Researcher: The target is the glucitol operon activator protein from Escherichia coli: MVSALITVAVIAWCAQLALGGWQISRFNRAFDTLCQQGRVGVGRSSGRFKPRVVVAIALDDQQRIVDTLFMKGLTVFARPQKIPAITGMHAGDLQPDVIFPHDPLSQNALSLALKLKRG

The starting antibody Fv, numbered sequentially along each chain, is: VH: QVQLQQSGPRLVRPSQTLSLTCAISGDSINKPLVAWSWIRQSPSRGLEWLGRTYLLRRWLNDYAVSVKSRITVNPDTSRNQFTLQLNSVTPEDTALYYCARTELPVTPDDPLEEYWGQGTLVTVSS VL: QSALTQPASVSGSPGQSITISCTGTSSNIGRFDEISWYQQHPDKAPKVLLYEVSKRPSGVSSRFSGSKSGNTASLTISGLQAEDQADYHCSSLTSGYEWVFGGGTKLTVL

The predicted pose of the binder on its target:
């Protein structure tokens, strides 16, 4: 009885670690690809009982967005994705509230990413 | 439903300005994150993207390098339309011109919506 | 000459699968996922079939699928039907932040 309960708990804990490790690995690969393309700005935001949001953008020498990274979610199943609408746009012309009109966390994350100076 | 209706002259003489209009029905041009584009098609060069205009904090333009010195794409919010002006045309500008509306997806769950006009054949000839 | 290379023509029989290639460079298809496929019937405007390599707009059949590897994007049409006979164009964003198209592929359904 006790040994079976311990075995199940260990399997569940190992599964949680594996899923988290896979999420981190997917994010790091996407981020490494982004960094190979230009200057990268990163913004993170979170709120109480709200999804965590990470936004990263890569800029070329003309301050145009070459590539993006967007991750939003509460769980280890959140996946890195892109913001296709803004690829090719000039960073100086972006308005976070226009891009994410009803999503304050994503607005904040994009605003921080646009600063490019660690904050 | 959204429809794009094109108008403009079919014959333009060399060195003149080609002007085309694309009127929008069923939607407003005054929307952020919508690209309003001009594309042309000819037998010799196929499809060519010419440029676009879109709204963020202000109206912005992107133009193909090959025509950048000659092209202007303007929104007209009061008439719910947008225009193409191409200066100093030559016979090589003879093509079927299309306007298009593309709603840009921000997130993975946003669908792409894209509508094209039916095209306006413009001949540049003496 | 087109910035993206497509075969001039492809043919297949009803029910078969066919693939149309679109080859570019490391400055367009190899760099960006902003890659689209268009279907164009005679005397009609192009209609988008796929965007961002493999995504389908609403109303486009799941028989159309897309992929890319390196500098080559591919459109696959499964369960080929007579109405699929049309011209097919690929497009890609470029490092110059303009869009370029392939020369087009004429699909004939035998």

Modeller: All structures and binding outcomes here are computed predictions, with no measurements behind them.

Researcher: What does light F32Y, in CDR-L1, do?

Modeller: Predicted binding is about the same, so the starting sequence remains the working design. The phenylalanine rests against target V66 and T87, whereas tyrosine keeps only T87. Hydrogen bonds from light E34 to target T87 and from light Y97 to target D60 also disappear. The contacts don't explain why these losses cost so little.

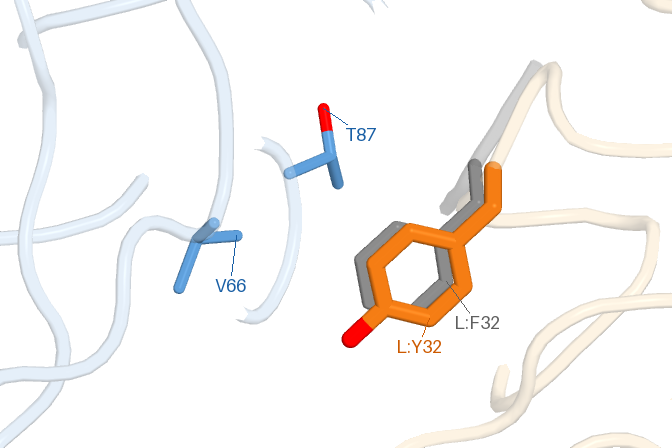
Light F32Y beside target V66 and T87, with the old side chain gray, the new one orange and target residues blue. These views use one predicted model apiece and draw its polar contacts as dashes; the text goes by what most predictions agree on, which may be fewer bonds.

Researcher: And heavy T107L, in CDR-H3?

Modeller: That is a predicted gain, and it becomes the working design. Threonine only grazes target F70 and F100, while leucine settles against F70. A longer, nonpolar side chain plausibly suits that aromatic ring better. Heavy P108 also gains contact with target K82 and P84, and light L93 with target T87.

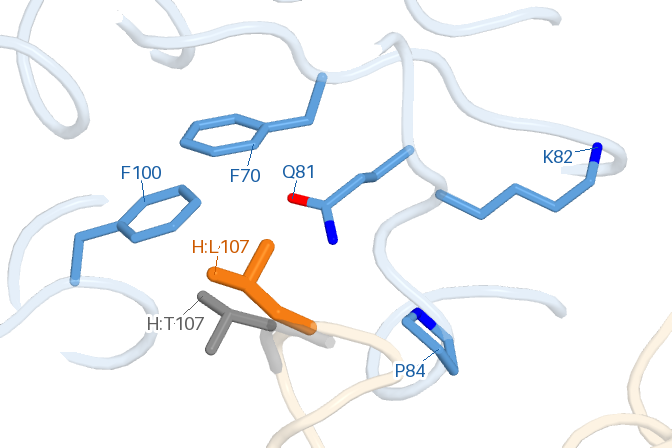
Heavy T107L with target F70, K82, P84 and F100.

Researcher: How does heavy L56Q, in CDR-H2, compare?

Modeller: The modelled interface holds level, and the mutation is set aside. Leucine touches target D93 and L94; glutamine touches M89 and L94, and its amide hydrogen-bonds to the backbone of target Q95. Heavy R57 adds bonds to the target backbone at D93 and L94. However, heavy P108 leaves target K82 and P84, and light D33 leaves K82, which may cancel the benefit.

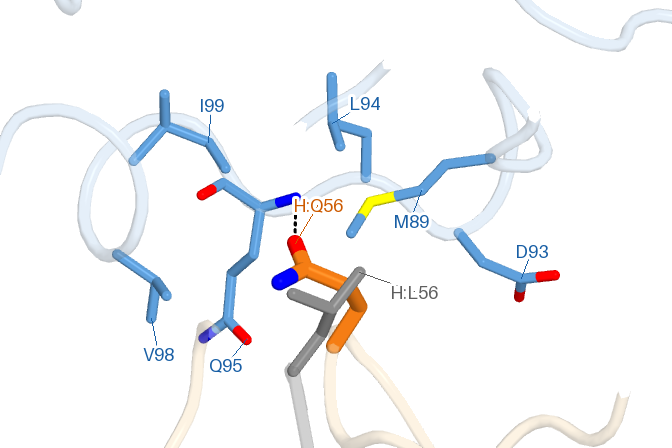
Heavy L56Q near target M89, D93, L94 and Q95.

Researcher: What about heavy P105F, in CDR-H3?

Modeller: It is a far poorer predicted binder and is dropped. The proline's backbone hydrogen-bonds to the backbone of target A85. With phenylalanine, the antibody cannot be placed reliably, so its contacts are unknown. Proline's rigid ring may hold the loop in shape, or the larger side chain may simply not fit.

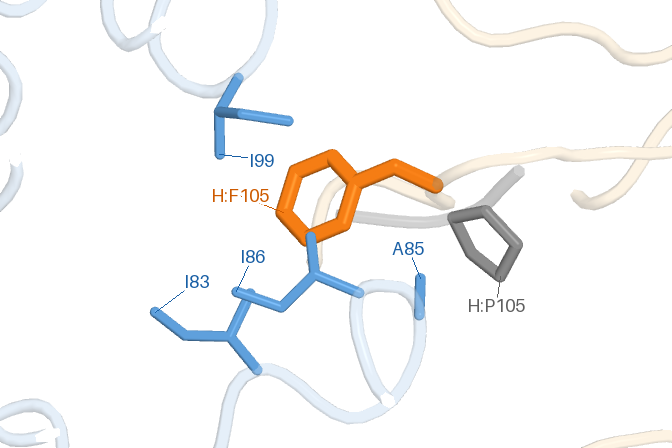
Heavy P105F, with the old binder laid onto the new pose, near target I83, A85, I86 and I99.

Researcher: What happens with heavy L107W?

Modeller: The modelled interface deteriorates, so leucine stays. Tryptophan retains target F70 and reaches F100 too, and new hydrogen bonds appear elsewhere. But heavy L33 loses target V98, heavy L56 loses target L94, and heavy P108 loses target K82. Accommodating the bulky ring may shift the other contacts.

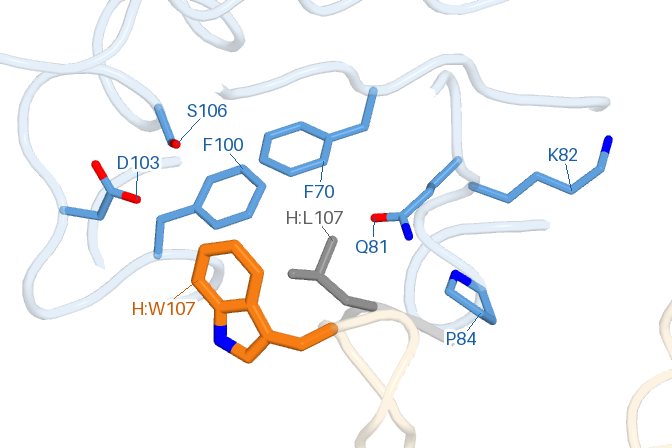
Heavy L107W with target F70, K82, P84 and F100.

Researcher: Suppose we take heavy L56Q+L60V, both in CDR-H2.

Modeller: The pair gives a slight predicted gain and joins the working design. Glutamine again trades target D93 for M89, keeps L94 and bonds to the Q95 backbone. Valine touches target D93 as leucine did, and heavy R57 gains a backbone hydrogen bond there, though heavy P108 loses target P84. Since heavy L56Q alone is neutral, the smaller valine seems to help alongside it, but its effect on its own is unknown.

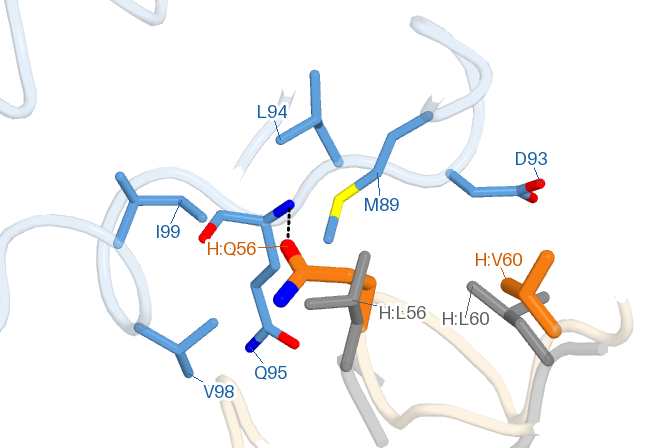
Heavy L56Q+L60V beside target M89, D93, L94 and Q95.

Researcher: How does light R31K, in CDR-L1, fare?

Modeller: It brings a predicted loss, and arginine is retained. Arginine hydrogen-bonds to target Q37, while lysine only brushes Q37 and V66. Both are positive, so arginine's reach and broad hydrogen-bonding group probably matter more than charge alone.

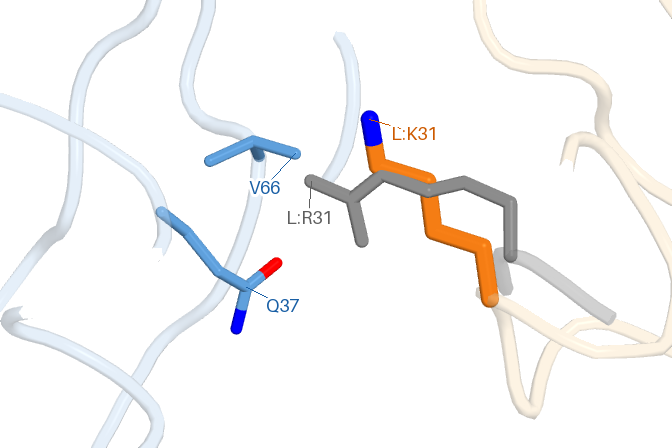
Light R31K with target Q37 and V66.

Researcher: And heavy R52L, in CDR-H2?

Modeller: This variant is a poorer predicted binder and is not kept. Arginine makes only glancing contact with target M89, and leucine has no consistent partner. Elsewhere, despite some new contacts, heavy V106 loses target F100, while light E34 and Y97 lose their packing against target T87 and V66, respectively. The arginine may act indirectly, by supporting the surrounding loops.

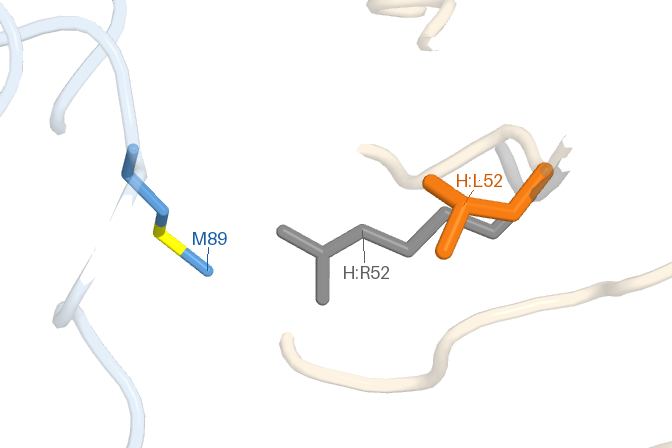
Heavy R52L near target M89.

Researcher: What comes of heavy Y54H + light F32T, in CDR-H2 and CDR-L1?

Modeller: Together they make the modelled interface deteriorate, and neither is adopted. Histidine keeps tyrosine's contact with target M89, but threonine gives up phenylalanine's contacts with target V66 and T87. Heavy Q56 moves its hydrogen bond from the target backbone at Q95 to H90, and heavy R52 comes near the like-charged target R64. Lost packing and repulsion could both contribute, and this trial cannot separate the mutations.

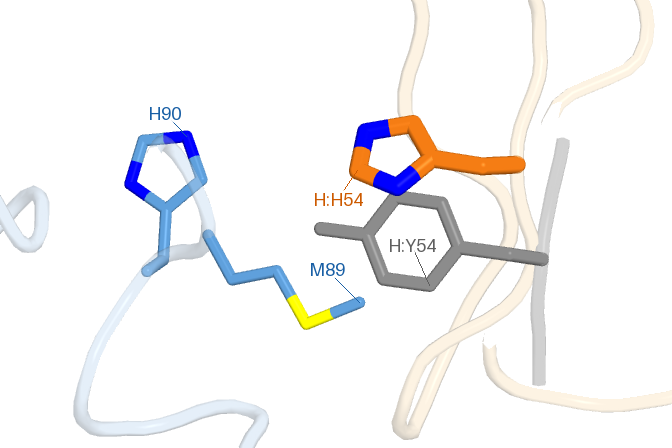
Heavy Y54H beside target M89 and H90.

Researcher: What does light E52I, in CDR-L2, change?

Modeller: The modelled interface improves slightly, and the mutation is carried forward. Both side chains lie against target P84, but isoleucine is probably a better neighbour for that nonpolar ring than a charged glutamate. Heavy P108 also regains target P84, and light L93 meets target T87.

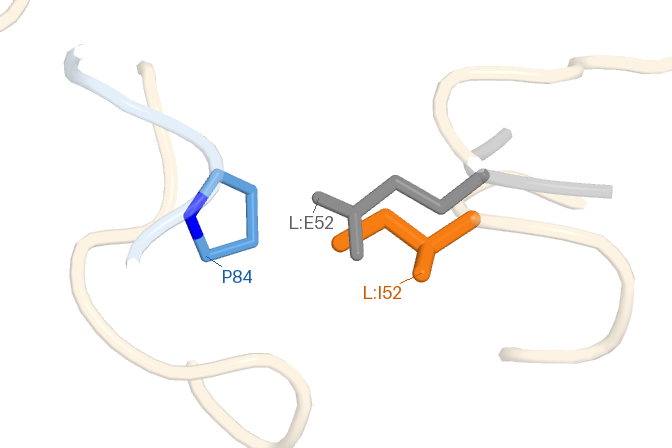
Light E52I with target P84.

Researcher: How about heavy L33W, in CDR-H1?

Modeller: The result is a large predicted loss, so the working design stands. Leucine touches target I99. Tryptophan spreads across target A85, I86, M89, V98 and I99 and hydrogen-bonds to the V98 backbone. Meanwhile heavy Q56 loses target M89, heavy V106 loses target I99, and light R31 loses its bond to target Q37. The ring may crowd out its neighbours, although the contacts hardly account for so large a drop.

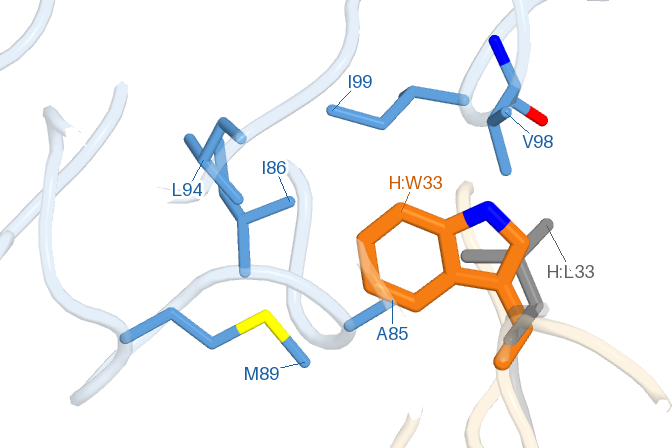
Heavy L33W among target A85, I86, M89, V98 and I99.

Researcher: And light Y97N, in CDR-L3?

Modeller: Predicted binding is essentially unchanged, and tyrosine stays. It hydrogen-bonds to target D60 and lies across D60, R64, V66 and G88. The smaller asparagine keeps target R64 and G88 and bonds to the G88 backbone. Light R31 loses its bond to target Q37, but a new salt bridge from heavy D109 to target R79 may help compensate.

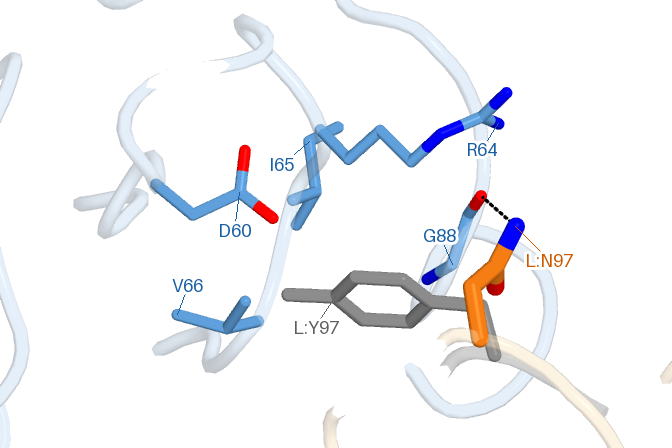
Light Y97N with target D60, R64, V66 and G88.

Researcher: What is the outcome of heavy V60S?

Modeller: It makes a slightly poorer predicted binder and is left out. Valine sits against target D93, whereas serine scarcely reaches H90 or D93. Heavy Q56 also loses target L94 and its bond to the Q95 backbone. Serine may be too small to support this part of the interface.

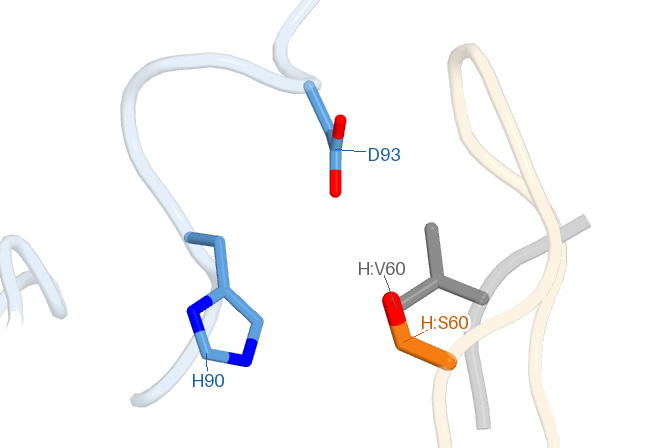
Heavy V60S near target H90 and D93.

Researcher: And heavy V60H?

Modeller: There is no clear predicted gain or loss, so valine remains. Histidine touches target H90 as well as D93 and hydrogen-bonds to D93. In exchange, heavy Q56 loses target M89 and its bond to Q95, and heavy R57 loses its backbone bond to target D93. The new interactions seem merely to replace the old.

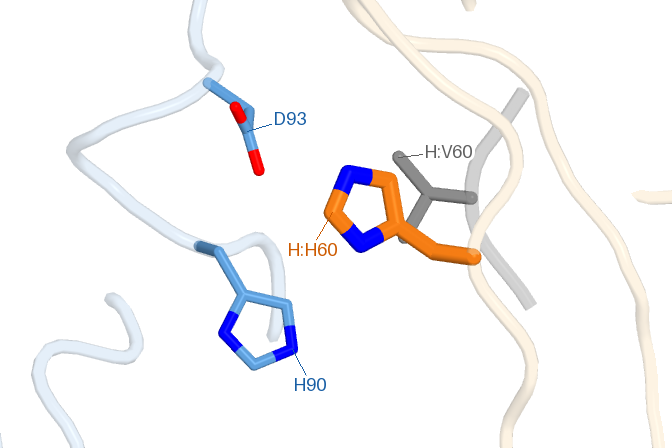
Heavy V60H near target H90 and D93.

Researcher: What about heavy R57Y+V106Y, in CDR-H2 and CDR-H3?

Modeller: The modelled interface deteriorates sharply, and the pair is discarded. In the working design, the arginine hydrogen-bonds to the target backbone at D93 and L94, and the valine nestles against target I99 and F100. With the tyrosines, no dependable binding arrangement emerges. Either ring might disrupt the fit, and neither can be singled out.

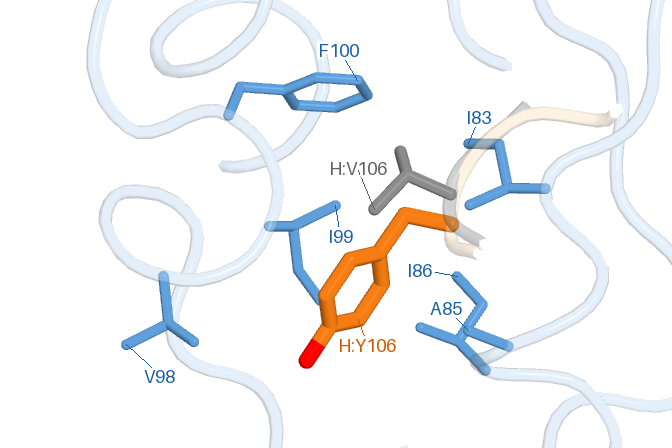
Heavy V106Y with target I83, A85, I86, V98, I99 and F100.

Researcher: Which design comes out best overall?

Modeller: The one carrying heavy L56Q+L60V+T107L and light E52I. It is a far better predicted binder than the start, with a confidently modelled interface: VH: QVQLQQSGPRLVRPSQTLSLTCAISGDSINKPLVAWSWIRQSPSRGLEWLGRTYLQRRWVNDYAVSVKSRITVNPDTSRNQFTLQLNSVTPEDTALYYCARTELPVLPDDPLEEYWGQGTLVTVSS VL: QSALTQPASVSGSPGQSITISCTGTSSNIGRFDEISWYQQHPDKAPKVLLYIVSKRPSGVSSRFSGSKSGNTASLTISGLQAEDQADYHCSSLTSGYEWVFGGGTKLTVL

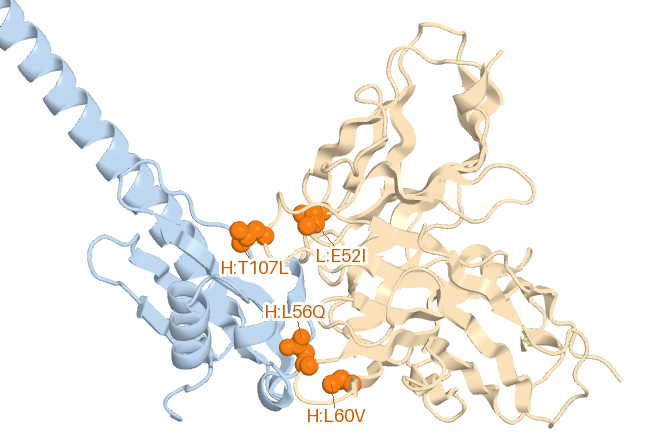
The whole final complex, with the target pale blue, the binder pale orange and side chains that differ from the start as orange spheres.

Researcher: So what does this target want from a binder?

Modeller: The predictions favor medium-sized nonpolar side chains against its hydrophobic residues: leucine at heavy 107 for target F70 and, more modestly, isoleucine at light 52 for target P84. They also favor keeping heavy L33 and V106 around target I99 and F100, and heavy P105 at the target A85 backbone.

Around target M89 and D93 to Q95, the preferred model combines packing by heavy Y54, hydrogen bonds from heavy Q56 and R57, and a salt bridge from heavy R58. Heavy 60 appears to need enough bulk to reach target D93, which valine and histidine both supply. Heavy D62 pairs with target R64, and light F32 and E34 meet target T87. Arginine is favored at light 31, for target Q37, and at heavy 52, while light 97 accepts tyrosine or asparagine.

The predictions argue against tryptophan at heavy 33 or 107, phenylalanine at heavy 105, and tyrosines at heavy 57 and 106 together. They favor side chains that fit while leaving their neighbours' contacts intact over those that simply touch more of the target.